# Nanobody substitutions against a Polyangium cupin domain

## The starting interface

The target is a cupin domain-containing protein from Polyangium, possibly one domain of it, and the binder is a 116-residue nanobody. All structures and effects on binding described here are computed, not measured.

Target sequence: MQIVAMSIPPGGDIGREQHKRVEQVFFLVEGEGNVVLNGVASPFRPGDVVFVTAGVRHNFINTGKTPLKLYTLYAPPNHIRGRVQQTKAQAQADRQDEAFGEQVR

Starting nanobody: QVQLVESGGGLVRTGGSLRLSCAASGSVRNFAILKWYRQAPGLQREWIATILNNGKTSYASSVEGRFTGSRENEETVYLYLNNLEPEDTAVYYCEVIDFDDLRTYWGQGTQVTVSS

Predicted starting complex, target first:
């Protein structure tokens, strides 16, 4: 698990991201922003928590006048020793992913 | 591939008004984030406005109260420039962030010149 603190200037954004093997939680501490999930923008206010599952395209943008200050927590689905069942079900829907797993092991 | 075309620039006197347009191939409503920037001679490009597809707008302090952005239709986003000053002279650009192809696109710019 990794924790990152970010400060985004007015008019800035974190950049559009998509992580197929990582789950993230975003927590807004200060400022006024919007979160974009798969092209849908919604308000993001202090105290809000946004959970981004693996594969969701996301961006966070500062729509206020002060720095947007947030934390994000990174947790790869395969990092948990009990093996994430959600990740395995997603891999079984993709035959290329099964072949990739054999090549990597 | 997305193409953006800015238009509506021109020469205007101090205190005057202009309406800039940003038109995208396809539909601007499909782009969650549209931003306006400007670049004056010898200066770095400056963020001035953001217009989100949920209707939220935000502005740099240098233009707030004078400039207004809006999504008028599926093809076009406008930026209304009011109470223009010589310091507003710049090339104005729109930028979209496209979630479908994971890219950022810019227009070629439109010149605004404010005379005293």
């Amino acid at each position: 698990m990794q924790i990152v603190a970010m400060s985004i200037p007015p008019g800035g954004d974190i950049g559009r991201e998509q992580h197929k093997r990582v789950e993230q939680v975003f927590f807004l501490v200060e400022g006024e922003g919007n979160v974009v999930l798969n092209g849908v923008a919604s308000p993001f206010r202090p105290g809000d928590v946004v959970f981004v599952t693996a594969g969701v395209r996301h961006n966070f943008i500062n729509t206020g006048k002060t720095p947007l200050k947030l934390y994000t927590l990174y947790a790869p689905p395969n990092h948990i020793r009990g093996r994430v069942q959600q990740t395995k079900a997603q891999a079984q829907a993709d035959r290329q992913d099964e072949a990739f797993g054999e090549q990597v092991r | 591939q997305v193409q953006l075309v800015e238009s509506g620039g021109g020469l205007v006197r101090t205190g005057g008004s202009l309406r800039l347009s940003c038109a995208a191939s396809g539909s601007v409503r499909n782009f969650a984030i549209l931003k306006w920037y400007r670049q004056a001679p010898g200066l770095q490009r400056e963020w001035i406005a953001t217009i989100l597809n949920n209707g939220k707008t935000s502005y740099a302090s240098s233009v707030e109260g004078r400039f207004t952005g809006s999504r008028e239709n599926e093809e076009t986003v406008y930026l209304y420039l009011n109470n223009l000053e010589p310091e507003d002279t710049a090339v104005y650009y729109c930028e979209v962030i496209d979630f479908d192809d994971l890219r950022t696109y810019w227009g070629q710019g439109t010149q605004v010149t404010v005379s005293s």

Numbering is sequential along each chain and follows no antibody scheme. Target residues are labelled as such; all others belong to the binder.

The nanobody covers a patch of strands and adjoining loops. In CDR1, A32 and I33 rest on target V36, while K35 forms a salt bridge with target D13 and a hydrogen bond to the target G11 backbone. In CDR2, L52 lies against target N34, I61 and T63, N53 and N54 hydrogen-bond to the backbone of target G39 and A41 respectively, and K56 pairs with target E32. In CDR3, F99 and L102 both meet target R16 and R57. From the framework, W47 covers target P10 and G11, and E64 pairs with target K65.

Each variant is compared with the parent sequence, the best design up to that point.

## Position 97 and the CDR1–CDR2 face

If the binder is edited by I97M, it is predicted to bind about as strongly as before. Both side chains only graze target D13, R16 and N59. Elsewhere, I33 gains target N59, L52 trades target I61 for A41, and A32 loses target V36, changes that may cancel. The parent sequence is kept.

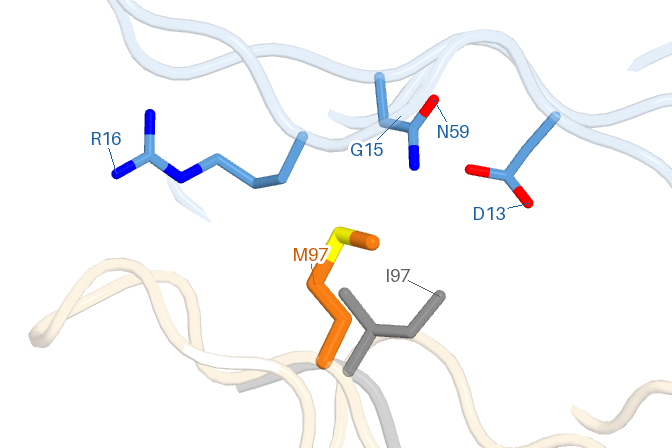
I97M near target D13, R16 and N59, with the old side chain gray, the new one orange and target residues blue. Throughout, dashed lines are the polar contacts of just the one model drawn; some don't hold up in repeat predictions, and the text doesn't count them.

For L52Y, the predicted binding verdict is strongly unfavorable. Leucine sits against target N34, I61 and T63, whereas the tyrosine variant cannot be placed reliably on the target. A long, rigid ring probably does not fit against these residues.

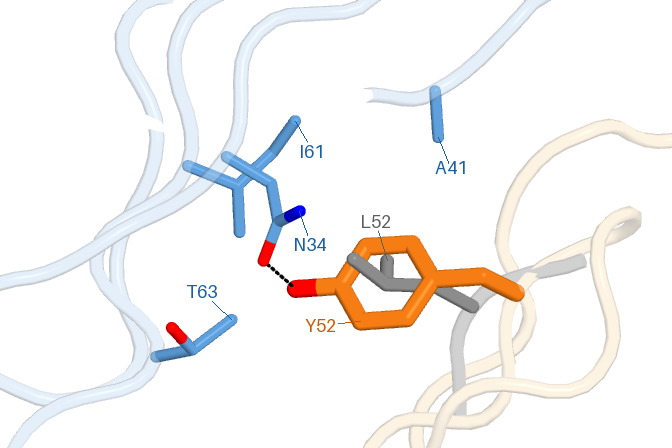
L52Y with target N34, A41, I61 and T63.

Under A32L, T50L, L52S and I97Y together, computed affinity goes down sharply. Three side chains grow at or near the interface, while serine removes most of the nonpolar surface of L52. No dependable complex emerges, and the loss cannot be assigned to one substitution.

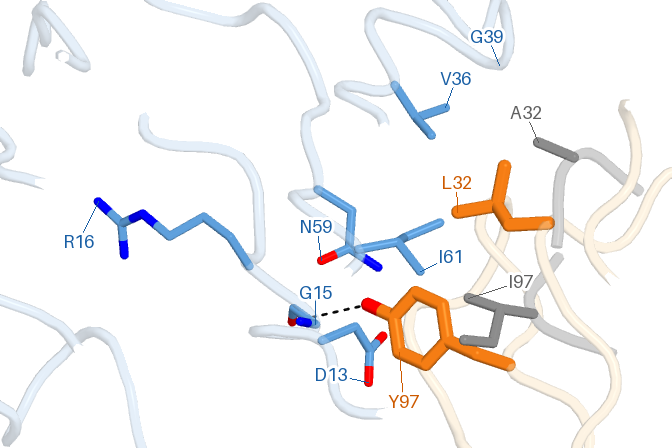
I97Y and A32L with target D13, R16, V36, G39, N59 and I61.

Where A32F, K35S, N54W and K56L are made, predicted affinity falls steeply, and the binding mode becomes uncertain. The set removes the lysines that pair with target D13 and E32, along with the asparagine that hydrogen-bonds to target N34 and A41. These losses or the added aromatic bulk could be responsible.

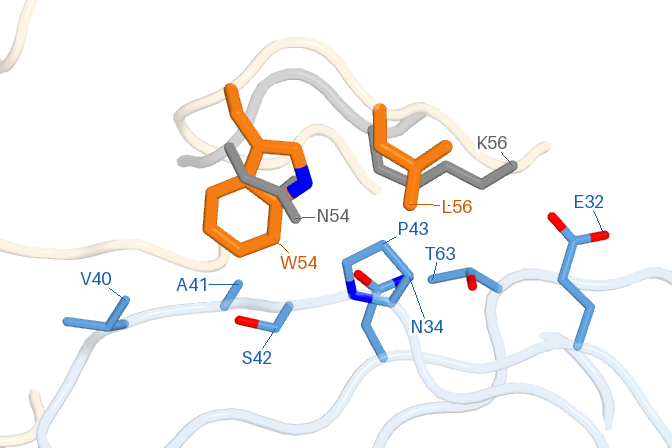
N54W and K56L with target E32, N34, A41 and T63.

The A32I variant should bind less tightly than the parent sequence, according to the prediction. Isoleucine touches target V36 and G39 just as alanine does, but I33 loses target V36 and L52 loses target I61. The branched side chain may hold its neighbors away from the surface.

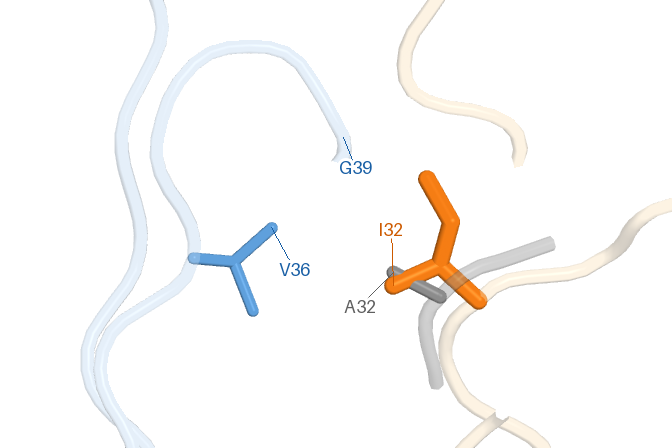
A32I with target V36 and G39.

The N53A change seems to hurt predicted binding greatly. Asparagine hydrogen-bonds to the target G39 backbone, whereas alanine makes no lasting contact, and L52 also loses target I61. Because the substitution stands alone, it suggests that this polar side chain helps anchor CDR2.

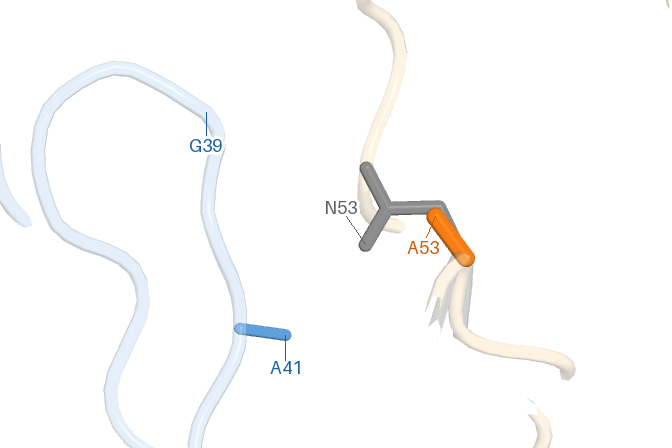
N53A with target G39 and A41.

## CDR3 and the CDR2 leucine

With D98L, the binder is expected to bind less strongly. Aspartate only brushes target R16. In the variant, the backbones of L98 and D101 hydrogen-bond to that arginine, but F99 loses target R16 and V36, and A32 also loses target V36. The loop appears to shift, giving up more in packing than it gains.

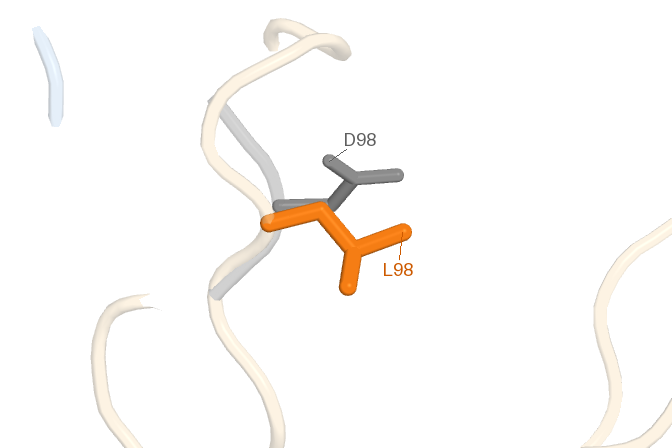
D98L, with no target residue close enough to be drawn.

Looking at L52V, the computed verdict is unfavorable. The contacts of leucine with target N34, I61 and T63 give way to faint ones with target A41 and T63. Valine is nonpolar too, but is probably too short to reach the surface well.

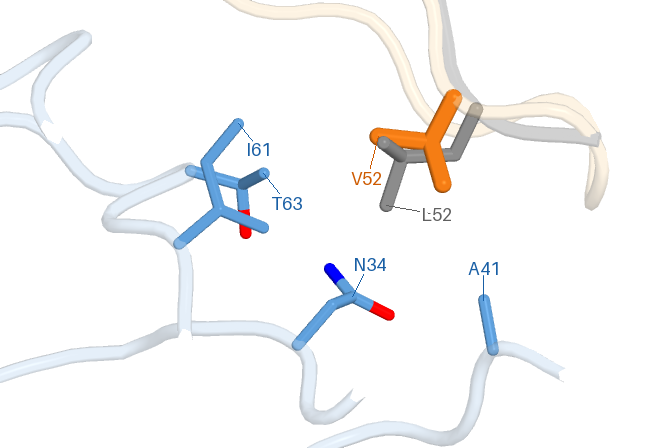
L52V with target N34, A41, I61 and T63.

Under F99K, D101T, L102M and R103D together, predicted affinity goes up. D103 forms a salt bridge with target R16, replacing an arginine that barely met it and carried the same charge. The T101 backbone hydrogen-bonds to target R16, where D101 had no lasting contact. M102 retains target R16 and R57 and extends to target V36, N38, H58 and N59, while K99 keeps only target G39 from the broad footprint of phenylalanine.

Elsewhere, L52 gains target A41, A32 loses target V36, and E95 comes close to the like-charged target D13. Better charge pairing and the flexible reach of methionine plausibly explain the gain, although no substitution is isolated. All four are carried forward in the new parent sequence.

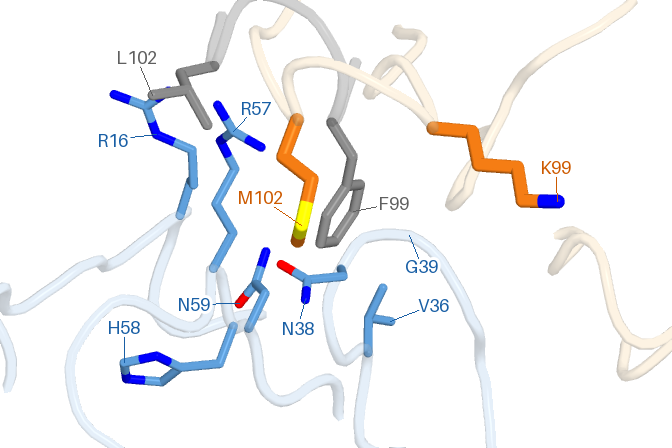
L102M and F99K with target R16, V36, N38, G39, R57, H58 and N59.

Where A32S, L52I, S58G and Y59F are made, modelled affinity drops far, and no trustworthy arrangement of the complex is found. The changes are chemically modest, but isoleucine reshapes the side chain lying on target N34, A41, I61 and T63, and glycine removes the one at position 58 that meets target T63. Their separate effects are unknown.

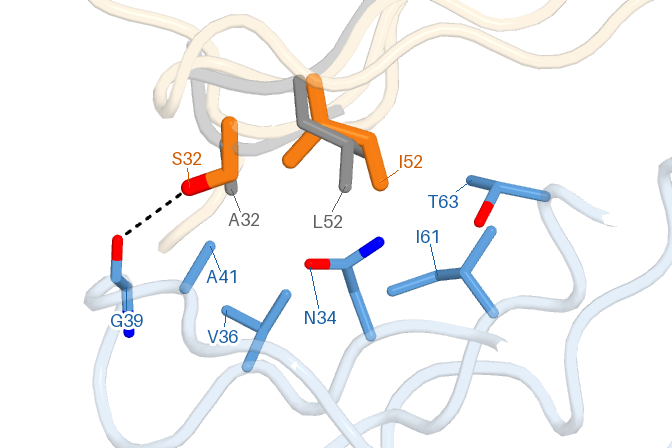
L52I and A32S with target N34, V36, G39, A41, I61 and T63.

On this parent sequence, the I97M variant is predicted to bind more tightly. Isoleucine only skims target D13 and N59, while methionine settles against target R16. E95 no longer lies close to target D13, although L52 loses target I61 and T63. The same substitution is neutral in the starting design, so its benefit probably depends on the altered CDR3 around it. M97 joins the parent sequence.

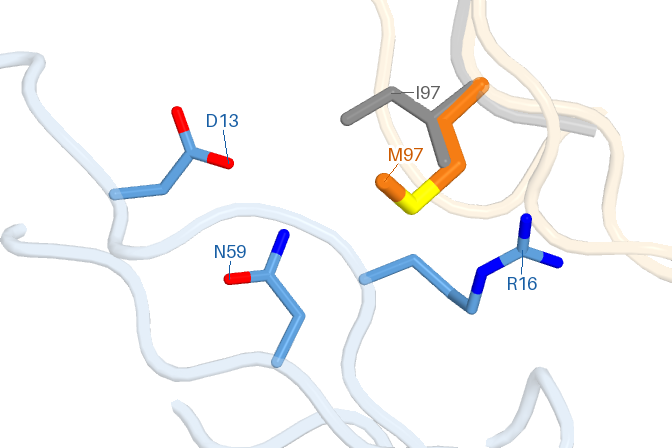
I97M with target D13, R16 and N59.

## The CDR2 strand contacts and the CDR3 arginine patch

The combination of T50I, N54L, D100P and M102R seems to hurt predicted binding badly, leaving its position on the target unresolved. Leucine cannot make the side-chain hydrogen bonds of N54, proline constrains the backbone where D100 bonds to target R57, and R102 brings positive charge toward target R16 and R57. Any of these could contribute.

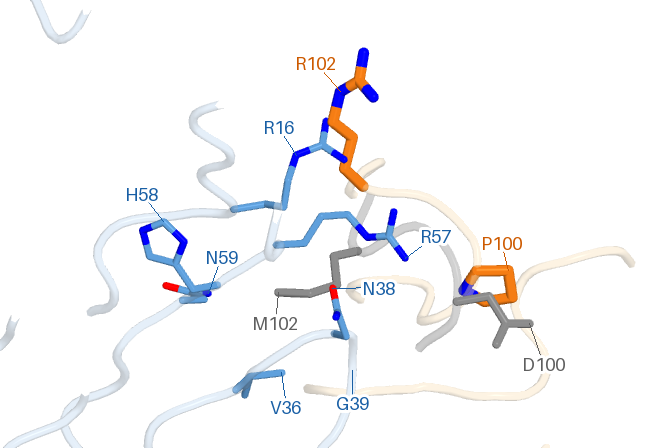
M102R and D100P with target R16, V36, N38, R57 and H58.

If the current parent sequence is edited by L52Y, it is expected to bind far less strongly. Leucine now rests on target N34 and A41, and tyrosine again yields no reliable complex. The apparent intolerance of this ring therefore holds with either version of CDR3.

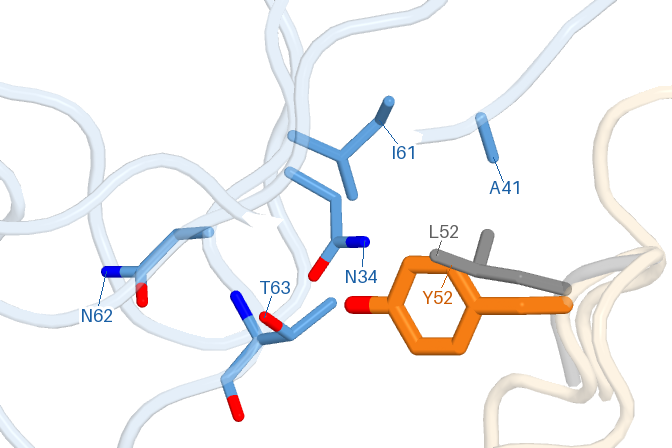
L52Y with target N34, A41, I61 and T63.

For I33F, L52I, N54I and M102L together, the predicted verdict is strongly unfavorable, with no convincing placement. The set enlarges the residue on target V36 and I61, reshapes L52, removes the N54 amide and restores the original leucine at 102. Nonpolar character alone is evidently insufficient, though the cause cannot be singled out.

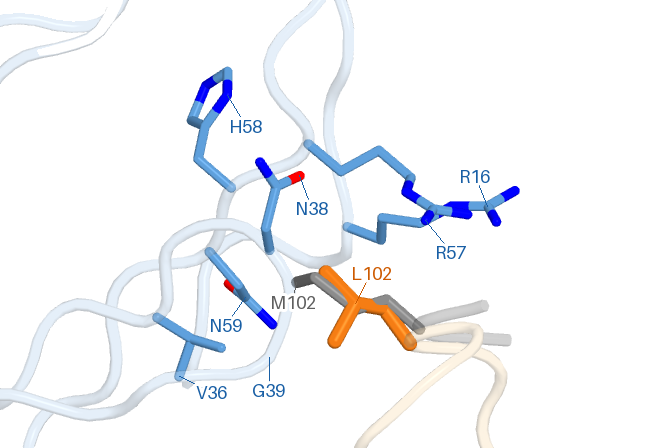
M102L with target R16, V36, N38, R57 and H58.

Under L52H, N53F, S58A and D100Y, computed affinity goes down sharply and the complex is poorly defined. A ring at 52 and loss of the N53 bond to target G39 both echo damaging single substitutions, but the other two changes may also matter.

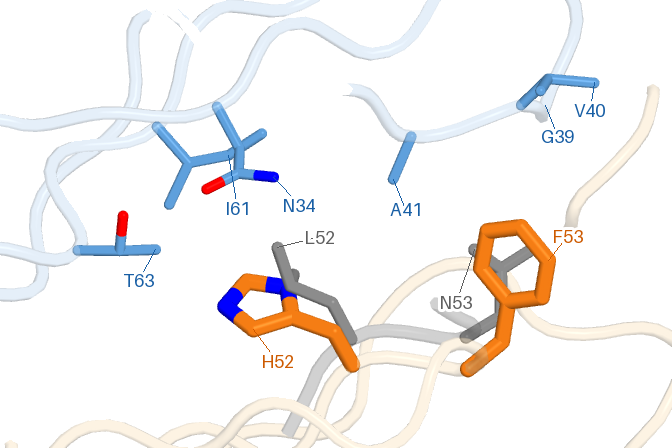
L52H and N53F with target N34, G39, A41, I61 and T63.

Where M97E is made, predicted affinity declines. Glutamate gives up the methionine contact with target R16 and hydrogen-bonds to target N59, but lies near the negative target D13. M102 also loses target V36 and N38, and K56 loses its salt bridge with target E32. Repulsion and lost packing probably outweigh the new bond, so M97 stays.

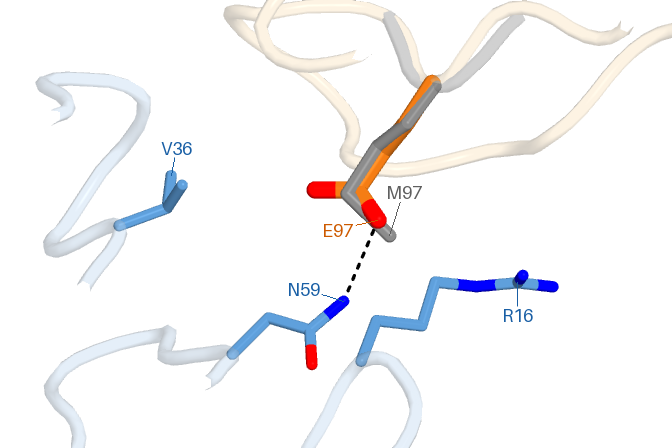
M97E with target R16, V36 and N59.

## What the target favors

The best design carries I97M, F99K, D101T, L102M and R103D, all in CDR3. It is predicted to bind better than the starting nanobody, with moderate confidence in the modelled interface.

Final nanobody: QVQLVESGGGLVRTGGSLRLSCAASGSVRNFAILKWYRQAPGLQREWIATILNNGKTSYASSVEGRFTGSRENEETVYLYLNNLEPEDTAVYYCEVMDKDTMDTYWGQGTQVTVSS

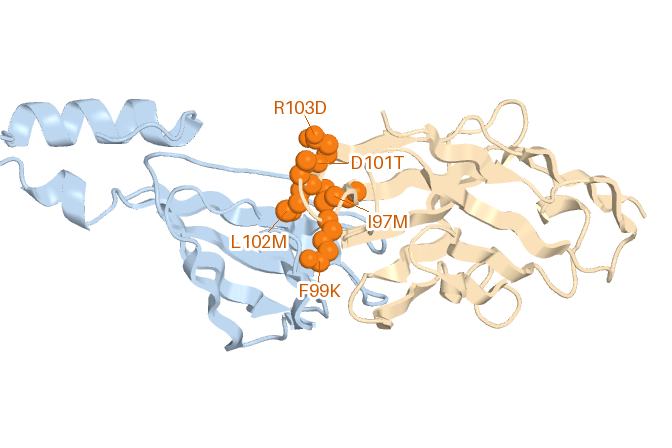
The final complex, with the target pale blue, the binder pale orange and side chains that differ from the start as orange spheres.

Along the target strands, the predictions favor a small residue at 32, leucine at 52 against target N34 and A41, and asparagine at 53 for the target G39 backbone. I33, W47 and N54 remain in contact, as do the salt bridges from K35, K56 and E64 to target D13, E32 and K65, but none of these is tested alone.

Around target R16 and R57, the predictions favor flexible, nonpolar methionines at 97 and 102, backbone hydrogen bonds from 100 and 101, and an acidic residue at 103. Only M97 has individual support, and only alongside the other CDR3 substitutions. Charge placement appears to matter, since an acid at 103 pairs with target R16 while one at 97 approaches target D13.

The predictions argue against glutamate at 97, leucine at 98, isoleucine at 32, tyrosine or valine at 52, and alanine at 53. Every variant that changes several CDR1 or CDR2 residues at once fares far worse, so the computed results favor keeping that face intact and refining CDR3.